# Substitution trials on a nanobody against UPF0122 protein GX816_03985

The target was UPF0122 protein GX816_03985 from Erysipelotrichia, or possibly one domain of it.

Target sequence: MKDNLALTKKYSELLDYYGSLLTISQKQIMSDYYLLDLSLSEISDNLKISRSAVLDTIRKASSKLESFETKMRLIEHFKSSKEKHDGMALSAIKELEGKVKNGI

Starting nanobody, numbered sequentially rather than by an antibody scheme: EVQLQESGGGLVQAGGSLRLSCAASGSISSFRSMGWYRQAPGKQREVVAVIRSSGLTYYVDSVKGRFTISRDNAKNTVYLQMNSLKPEDTAVYYCNVRPKDDPDEKEWGKGTLVTVSS

In silico complex, binder last:
């Protein structure tokens, strides 16, 4: 369950676009678990909460991130736009994408 | 059994740079991830940076943009390039390896001290 490259890539991308819409705790726990490869036990020990509380936070935060992309489709739209353009237009699209990820 | 040896620690002025190395005896491709952790006096050991077997890299927010983790597959060595060092980066730095099959199993190095003076 934990060491899934596809899930790591998925949540890394979702966190890049939508991580600022999570609570600080939700973002930290998602990063610890999926990106920084910490176990549920390590996260539980670090935060001094139960493993089931860590897992519940992961499930809720994952669902929120997926819902944001379902509703906003920022990842899909930027991916599509980058495929359709080159040169100066592509550079402008990448600059805008960077501003979105940084939470203008 | 995997053996890990860190090197490259030392004393450096704030704003300076250091490069840490961690040599592993086993194949890096047989591991899920390798990482750097640090422990400041009186604090818990905390994760700093992780490189996955895929080559993807991830960082704790406090070091993003300043630290870079990388791997040399030919040498079974993982590096931590530390730039723009601050006094709060002072800690013993540990390398670890996480095996593919067991997320709770990990091998640790002995640690290397980094001291950042103001």
């Amino acid at each position: 369950m934990k060491d899934n490259l596809a899930l790591t890539k998925k949540y890394s991308e979702l966190l890049d676009y939508y991580g600022s819409l999570l609570t600080i705790s939700q973002k930290q726990i998602m990063s610890d678990y999926y990106l920084l490869d910490l176990s549920l036990s390590e996260i539980s020990d670090n935060l001094k909460i139960s493993r089931s509380a860590v897992l519940d936070t992961i499930r809720k935060a994952s669902s929120k991130l997926e819902s944001f992309e379902t509703k906003m489709r920022l990842i899909e739209h930027f991916k599509s736009s980058k495929e359709k353009h080159d040169g100066m237009a592509l550079s402008a699209i990448k600059e805008l994408e960077g501003k979105v990820k940084n939470g203008i | 059994e995997v053996q890990l040896q860190e090197s490259g620690g030392g004393l450096v002025q704030a704003g300076g740079s250091l490069r840490l190395s961690c040599a592993a005896s086993g194949s890096i491709s047989s591991f899920r991830s390798m990482g750097w952790y640090r422990q400041a006096p009186g604090k818990q050991r905390e994760v700093v940076a992780v490189i996955r077997s895929s080559g993807l890299t991830y960082y704790v927010d406090s070091v993003k943009g300043r630290f870079t983790i990388s791997r040399d597959n030919a040498k079974n060595t993982v590096y931590l390039q530390m730039n723009s060092l601050k006094p709060e980066d002072t800690a013993v730095y540990y390398c670890n390896v996480r095996p593919k099959d067991d997320p709770d199993e990990k091998e640790w190095g002995k640690g290397t001290l980094v001291t950042v003076s103001s």

All structures, and the effect of every sequence change, were inferred by computation rather than measured.

## Trial 1

Arg52Phe and Tyr58Leu in CDR2, with Lys106Glu in CDR3, were predicted to be severely damaging relative to the starting design, the first reference. Binder Arg52 had formed salt bridges with target Asp3 and Asp37 and hydrogen bonds to Thr8 and the Tyr34 backbone, none of which phenylalanine can supply. Tyr58 had rested against target Thr8 and Leu35, and Lys106 had paired with target Glu42. The variant could not be placed reliably.

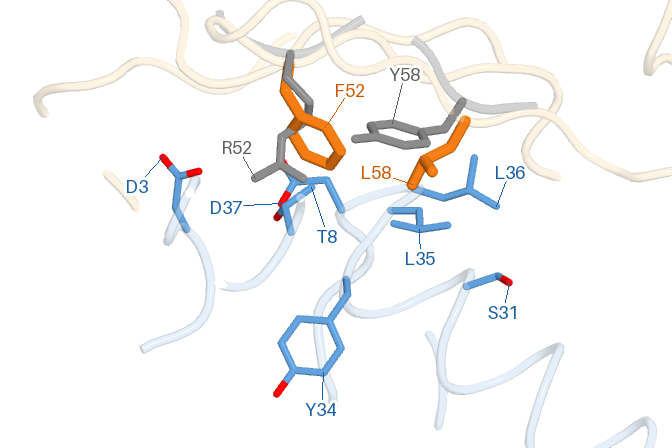
Arg52Phe and Tyr58Leu laid onto the earlier pose, with old side chains gray, new ones orange, and target residues including Asp3, Thr8, Leu35 and Asp37 blue. Dashes in these pictures mark polar contacts in a single prediction; the text counts only contacts that most of the models share.

## Trial 2

With Arg52Glu and Leu56Phe in CDR2 and Pro103Ile in CDR3, predicted affinity fell sharply. No dependable binding geometry emerged, but glutamate at position 52 would probably repel target Asp3 and Asp37. The other substitutions could have contributed, since Leu56 had lain against target Lys9 and Pro103 had grazed target Ser39.

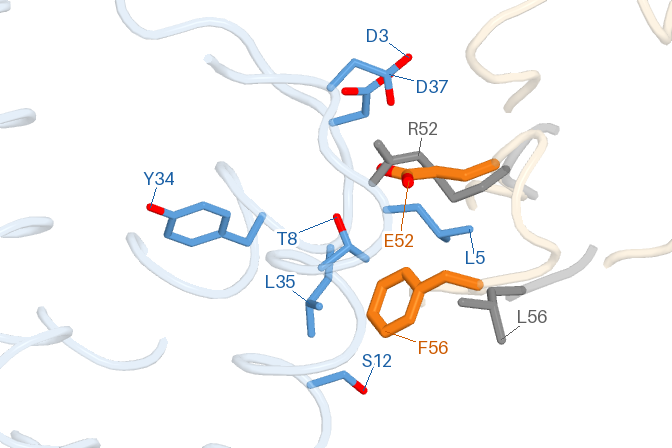
Arg52Glu and Leu56Phe overlaid on the earlier pose, near target Asp3, Leu5, Thr8 and Asp37.

## Trial 3

Arg52His in CDR2 and Arg98Lys in CDR3 were computed to be favorable, and this variant became the reference. His52 gave up arginine's salt bridges but stayed against target Asp37 and hydrogen-bonded to the target's Leu35 backbone. Lys98 preserved the salt bridge to target Glu42 and the hydrogen bond to the Asp37 backbone, while framework Tyr37 gained a hydrogen bond to target Glu42. Salt bridges from position 52 thus appeared dispensable, although neither substitution could be credited alone.

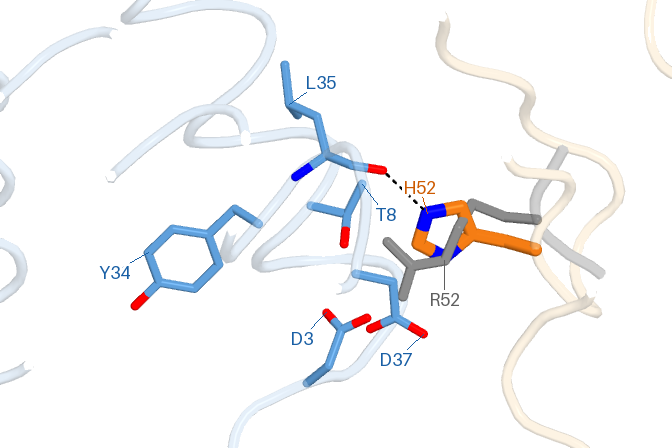
Arg52His beside target Asp3, Thr8, Tyr34, Leu35 and Asp37.

## Trial 4

A variant carrying Arg32Glu in CDR1, Val50Trp and Tyr58Ile in CDR2, and Lys100Val in CDR3 was expected to be a much weaker binder. Its placement was uncertain, leaving only the old contacts as a guide. Arg32 had paired with target Asp37, so reversing its charge was a likely cost. Tryptophan may have crowded the spot where Val50 met target Leu36, and isoleucine may not have matched Tyr58's reach across target Thr8, Ser12 and Leu35. Lys100 had made no consistent contact.

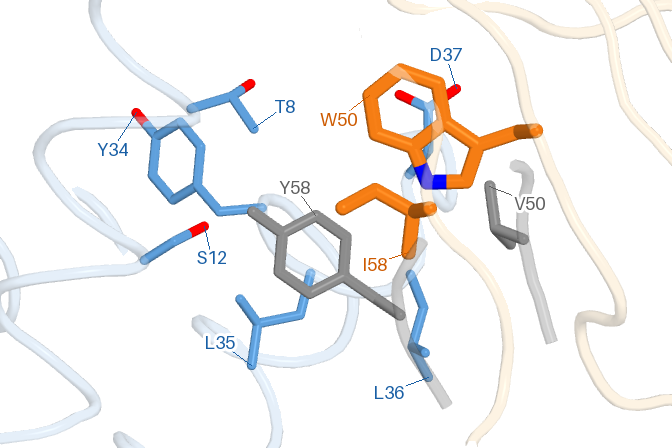
Val50Trp and Tyr58Ile with target Thr8, Ser12, Leu35 and Leu36.

## Trial 5

Asp104Gly and Lys106Glu, both in CDR3, lowered predicted affinity steeply. Asp104 had hydrogen-bonded to target Ser39 and formed a salt bridge with target Arg51, while Lys106 had paired with target Glu42. Neither replacement held a contact, and the nanobody sat differently on the target. The loop may have lost the charge complementarity that helped position it.

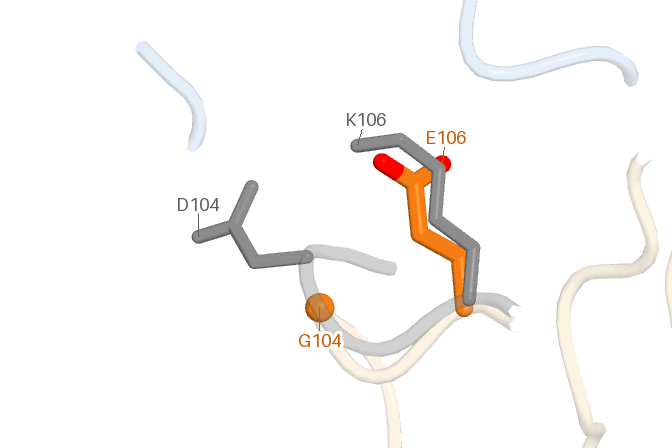
Asp104Gly and Lys106Glu, with the old binder laid onto the new pose.

## Trial 6

His52Lys in CDR2 and Lys100Ile in CDR3 were computed to be unfavorable. Lys52 made a salt bridge with target Asp37, and its backbone partner on the target was Tyr34 instead of Leu35. Meanwhile, Leu56 came away from target Lys9 and Tyr58 from target Ser12, so looser CDR2 packing may have outweighed the new charge pair. Position 100 had no lasting contact before or after.

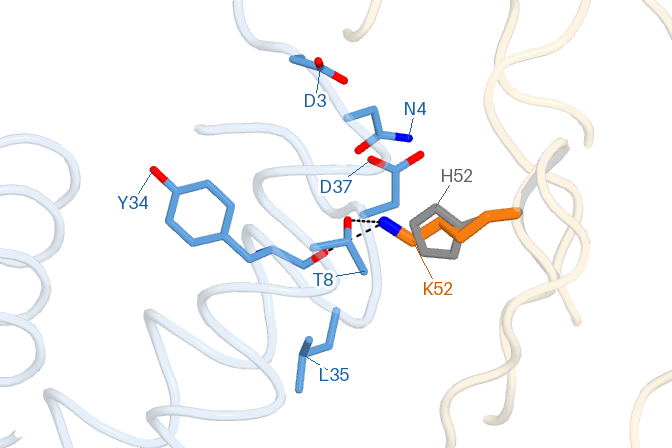
His52Lys among target Asp3, Thr8, Tyr34, Leu35 and Asp37.

## Trial 7

Combining Arg32Ser in CDR1 with Asp101Val and Asp104Asn in CDR3 was predicted to be highly damaging. The complex could not be modelled with confidence. Neutral side chains could not reproduce the salt bridges from Arg32 to target Asp37 and from Asp104 to target Arg51, which plausibly explained the loss. Asp101 had only brushed target Met1.

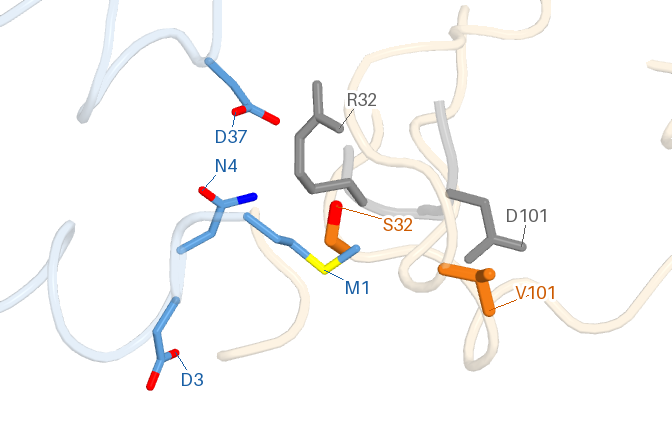
Arg32Ser and Asp101Val near target Met1, Asp3, Asn4 and Asp37.

## Trial 8

With Phe31Tyr in CDR1, Ser54Asp in CDR2, and Pro99Asp and Asp104Glu in CDR3, predicted affinity rose, and all four passed into the new reference. Asp54 settled against target Leu5 and added a salt bridge to target Lys9. Glu104, one methylene longer than aspartate, kept the links to target Ser39 and Arg51 and also hydrogen-bonded to the side chain and backbone of target Ser41. Lys106 lost its salt bridge to target Glu42. Binder positions 31 and 99 made no persistent contact, but could have acted through loop shape.

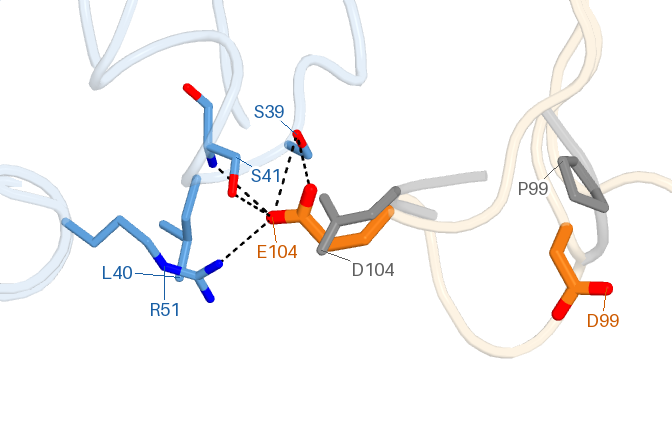
Asp104Glu and Pro99Asp with target Ser39, Leu40, Ser41 and Arg51.

## Trial 9

Arg32Tyr in CDR1 and Tyr59Asp in CDR2 were expected to give a weaker binder. Tyr32 lay against target Asn4, Leu5 and Asp37 and hydrogen-bonded to the Asn4 backbone, but the salt bridge to Asp37 was gone. Binder Ser33 and His52 also lost their packing against that aspartate. Gains elsewhere, including a restored salt bridge from Lys106 to target Glu42, apparently did not compensate. Position 59 only skimmed target Leu36 in either form.

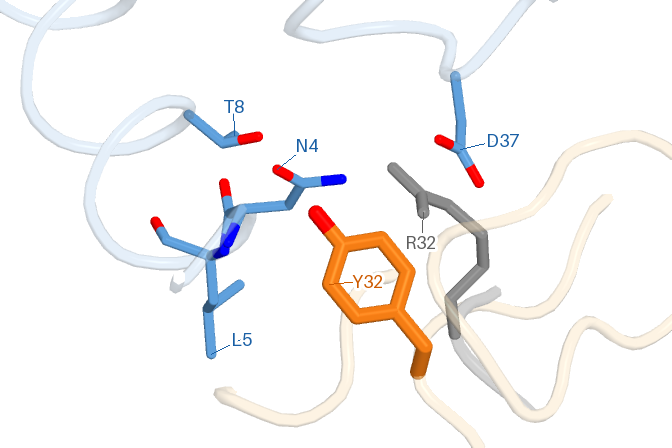
Arg32Tyr beside target Asn4, Leu5, Thr8 and Asp37.

## Trial 10

Ser33Pro in CDR1 and Pro103Ser in CDR3 were predicted to be damaging. Proline cannot donate the hydrogen bond that Ser33 had made to target Asp37, and it leaned on target Asp3 instead, as did binder His52. Target Asp37 also lost its salt bridge with Arg32 and its backbone hydrogen bond with Lys98, suggesting that the shift toward Asp3 was a poor exchange. Ser103 found no regular partner.

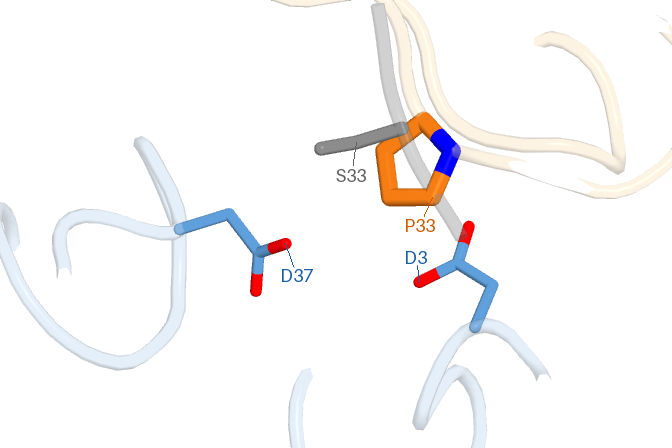
Ser33Pro with target Asp3 and Asp37.

## Trial 11

His52Arg and Asp54Ser in CDR2, with Lys98Arg and Glu104Asp in CDR3, were predicted to be tolerated, with about the same result as the reference, which was retained. Arg52 recovered its salt bridges to target Asp3 and Asp37, perhaps offsetting those lost between position 54 and target Lys9 and between position 104 and target Arg51. Arg98 still paired with target Glu42.

All four were reversions, leaving only Phe31Tyr and Pro99Asp different from the start. That pair may therefore have mattered in trial 8, in a way the contacts did not explain.

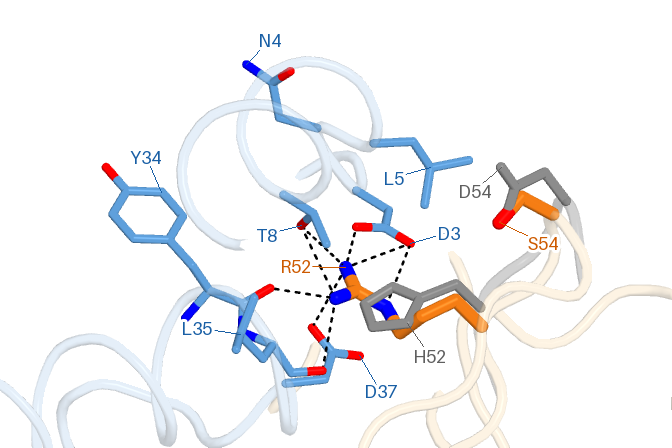
His52Arg and Asp54Ser near target Asp3, Leu5, Thr8, Tyr34 and Asp37.

## Trial 12

Arg32Gly, Tyr58Thr and Lys106Pro, one in each CDR, were computed to be strongly unfavorable. Gly32 had no side chain to pair with target Asp37, and Pro106 no longer touched target Glu42. Thr58 engaged target Leu35 and Leu36 but lacked tyrosine's contacts with target Thr8 and Ser12, and Leu56 lost target Lys9. Glycine and proline may also have altered the loop backbones.

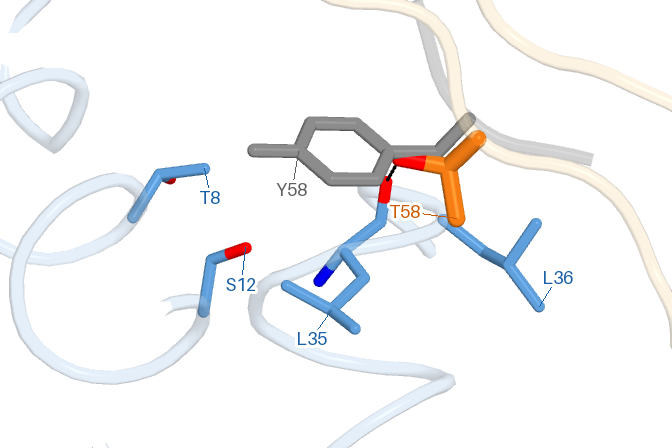
Tyr58Thr with target Thr8, Ser12, Leu35 and Leu36.

## Trial 13

After Ser33Pro in CDR1 and Tyr58Asn in CDR2, predicted affinity fell. As in trial 10, target Asp37 lost both the hydrogen bond from position 33 and the salt bridge from Arg32, which suggested that proline disturbed its neighbor too. The smaller Asn58 kept target Leu35 but gave up Thr8 and Ser12. A new salt bridge from Lys98 to target Asp37 was evidently not enough.

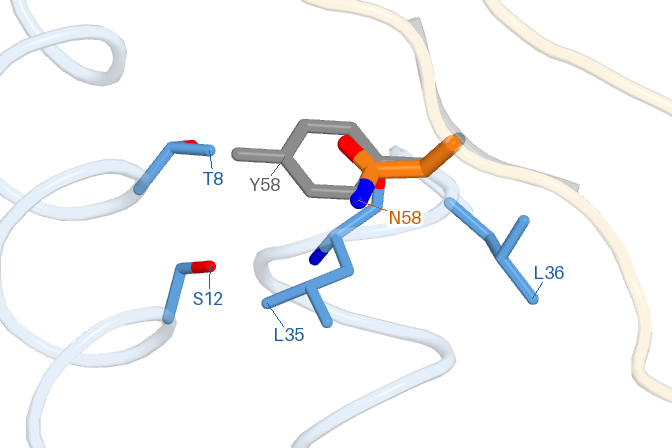
Tyr58Asn beside target Thr8, Ser12, Leu35 and Leu36.

## Trial 14

The variant with Arg32Asn in CDR1 and Tyr59Leu in CDR2 was expected to be a weaker binder. Asn32 still hydrogen-bonded to target Asp37, but a neutral amide was probably a poorer partner for that carboxylate than arginine. Leu59 lost only a glancing contact with target Leu36.

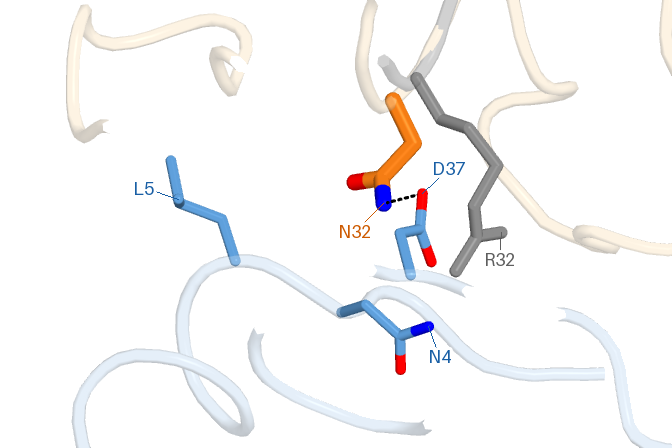
Arg32Asn near target Asn4, Leu5 and Asp37.

## Trial 15

Arg32Tyr in CDR1, Ser53Arg and Asp54Thr in CDR2, and Glu104Asp in CDR3 were predicted to be severely damaging. No trustworthy complex resulted. The substitutions removed charges that had paired with target Asp37 and Lys9, shortened the side chain that had reached target Ser41, and introduced a bulky cation near target Leu5. Glu104Asp had been tolerated within trial 11, so the others seemed likelier causes.

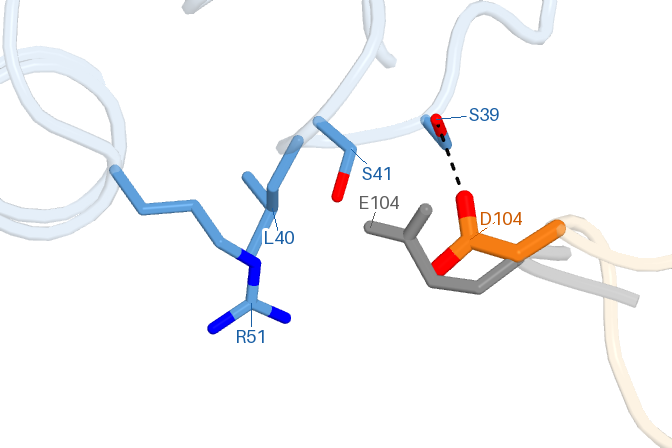
Glu104Asp with target Ser39, Leu40, Ser41 and Arg51.

## Trial 16

With Arg32Thr, His52Leu and Glu104Ser, spread over the three CDRs, predicted affinity dropped far below that of the reference. The new contacts could not be determined. The probable costs were Arg32's salt bridge to target Asp37, His52's hydrogen bond to the target's Leu35 backbone, and Glu104's network with target Ser39, Ser41 and Arg51.

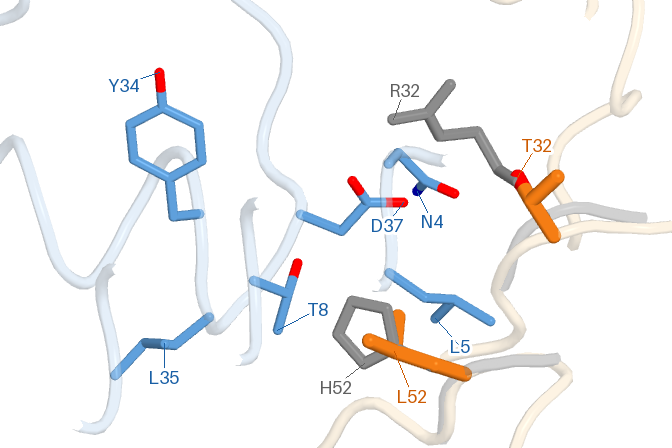
His52Leu and Arg32Thr superimposed on the earlier pose, near target Asn4, Leu5, Leu35 and Asp37.

## Trial 17

Arg32Glu in CDR1 and Val50Ile in CDR2 were computed to be very unfavorable. Ile50 met target Leu36 as valine had, whereas Glu32 put a negative charge beside target Asp37, making repulsion the likelier explanation. Binder Lys98 also switched its salt bridge from target Glu42 to Asp37, while binder Lys106 took over Glu42.

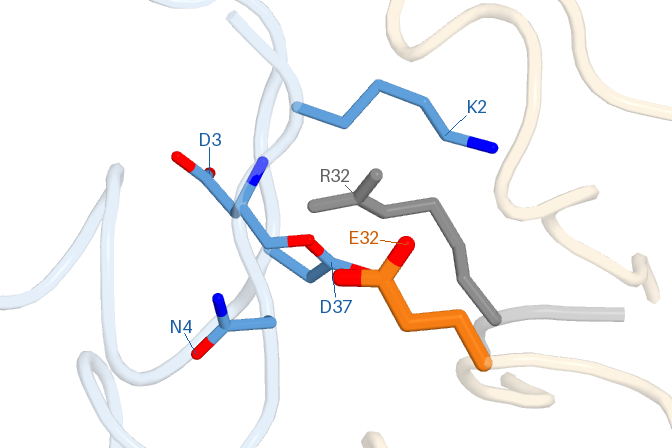
Arg32Glu among target Lys2, Asp3, Asn4 and Asp37.

## Trial 18

Met34Ala in CDR1, with Glu105Ile and Lys106Ser in CDR3, was predicted to be advantageous, and the variant became the reference. None of the new side chains touched the target consistently. Position 106 gave up its contact with target Glu42, and Lys98 rested against target Asp37 instead of hydrogen-bonding to its backbone. These contacts did not explain the gain, though the result indicated that Lys106 was not essential.

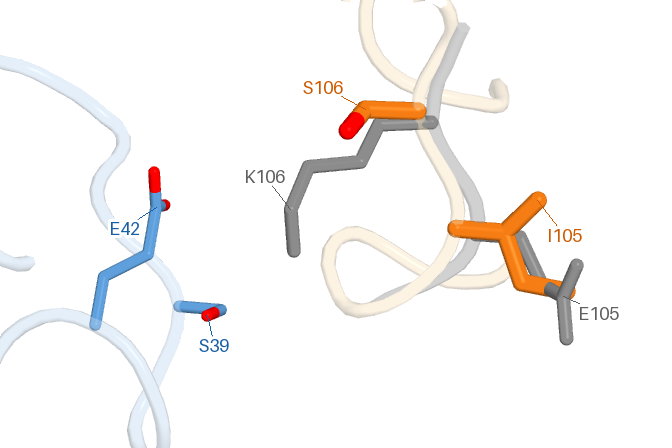
Lys106Ser and Glu105Ile with target Ser39 and Glu42.

## Trial 19

Arg32Glu in CDR1, together with Asp54Thr and Tyr58Met in CDR2, was expected to give a far weaker binder. Glu32 again faced the like charge of target Asp37. Thr54 stayed on target Leu5 but could not form the salt bridge to Lys9, and Met58 retained only target Leu35. His52 and Leu56 also lost contact with target Leu5 and Lys9, respectively, suggesting a looser hold on that helix.

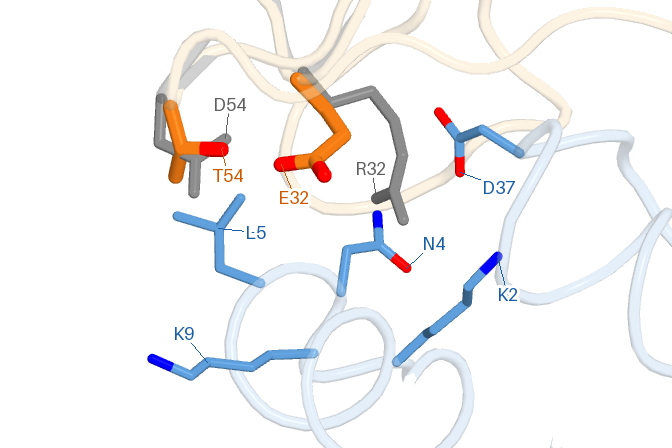
Arg32Glu and Asp54Thr near target Lys2, Asn4, Leu5, Lys9 and Asp37.

## The final design

The best design came from trial 18 and was predicted to be a much stronger binder than the start. It carried Arg52His and Arg98Lys from trial 3; Phe31Tyr, Ser54Asp, Pro99Asp and Asp104Glu from trial 8; and Met34Ala, Glu105Ile and Lys106Ser from trial 18.

Final sequence: EVQLQESGGGLVQAGGSLRLSCAASGSISSYRSAGWYRQAPGKQREVVAVIHSDGLTYYVDSVKGRFTISRDNAKNTVYLQMNSLKPEDTAVYYCNVKDKDDPEISEWGKGTLVTVSS

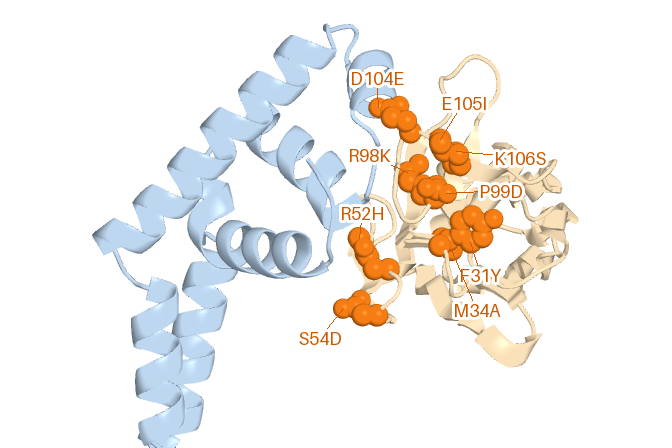
The whole final complex, with the target pale blue, the binder pale orange, and side chains that differ from the start as orange spheres.

## What this target wants from a binder

No substitution was tested alone, so these preferences are inferences. Above all, the predictions favored surrounding target Asp37 with a positive charge from Arg32, a small hydrogen-bond donor in Ser33, and histidine or arginine at binder position 52. Lysine or arginine at binder position 98 linked that site to target Glu42.

They also favored an acid at binder position 104, where glutamate reached target Ser39, Ser41 and Arg51. Tyr58 supplied a long aromatic side chain with a hydroxyl, spanning target Thr8, Ser12 and Leu35. Binder Tyr37, Val47 and Val50 covered the nonpolar target residues Leu36 and Leu38. Asp54 and Leu56 suited target Lys9, although serine at 54 was also workable.

The predictions disfavored every variant that replaced binder Arg32, with large losses whenever glutamate took its place. They likewise argued against proline at 33, replacing Tyr58, neutralizing position 104, threonine at 54, glutamate or proline at 106, and phenylalanine, leucine, glutamate or lysine at 52. Binder Tyr31, Ala34, Asp99, Ile105 and Ser106 accompanied predicted gains without lasting target contacts, so loop positions outside the interface also appeared worth exploring.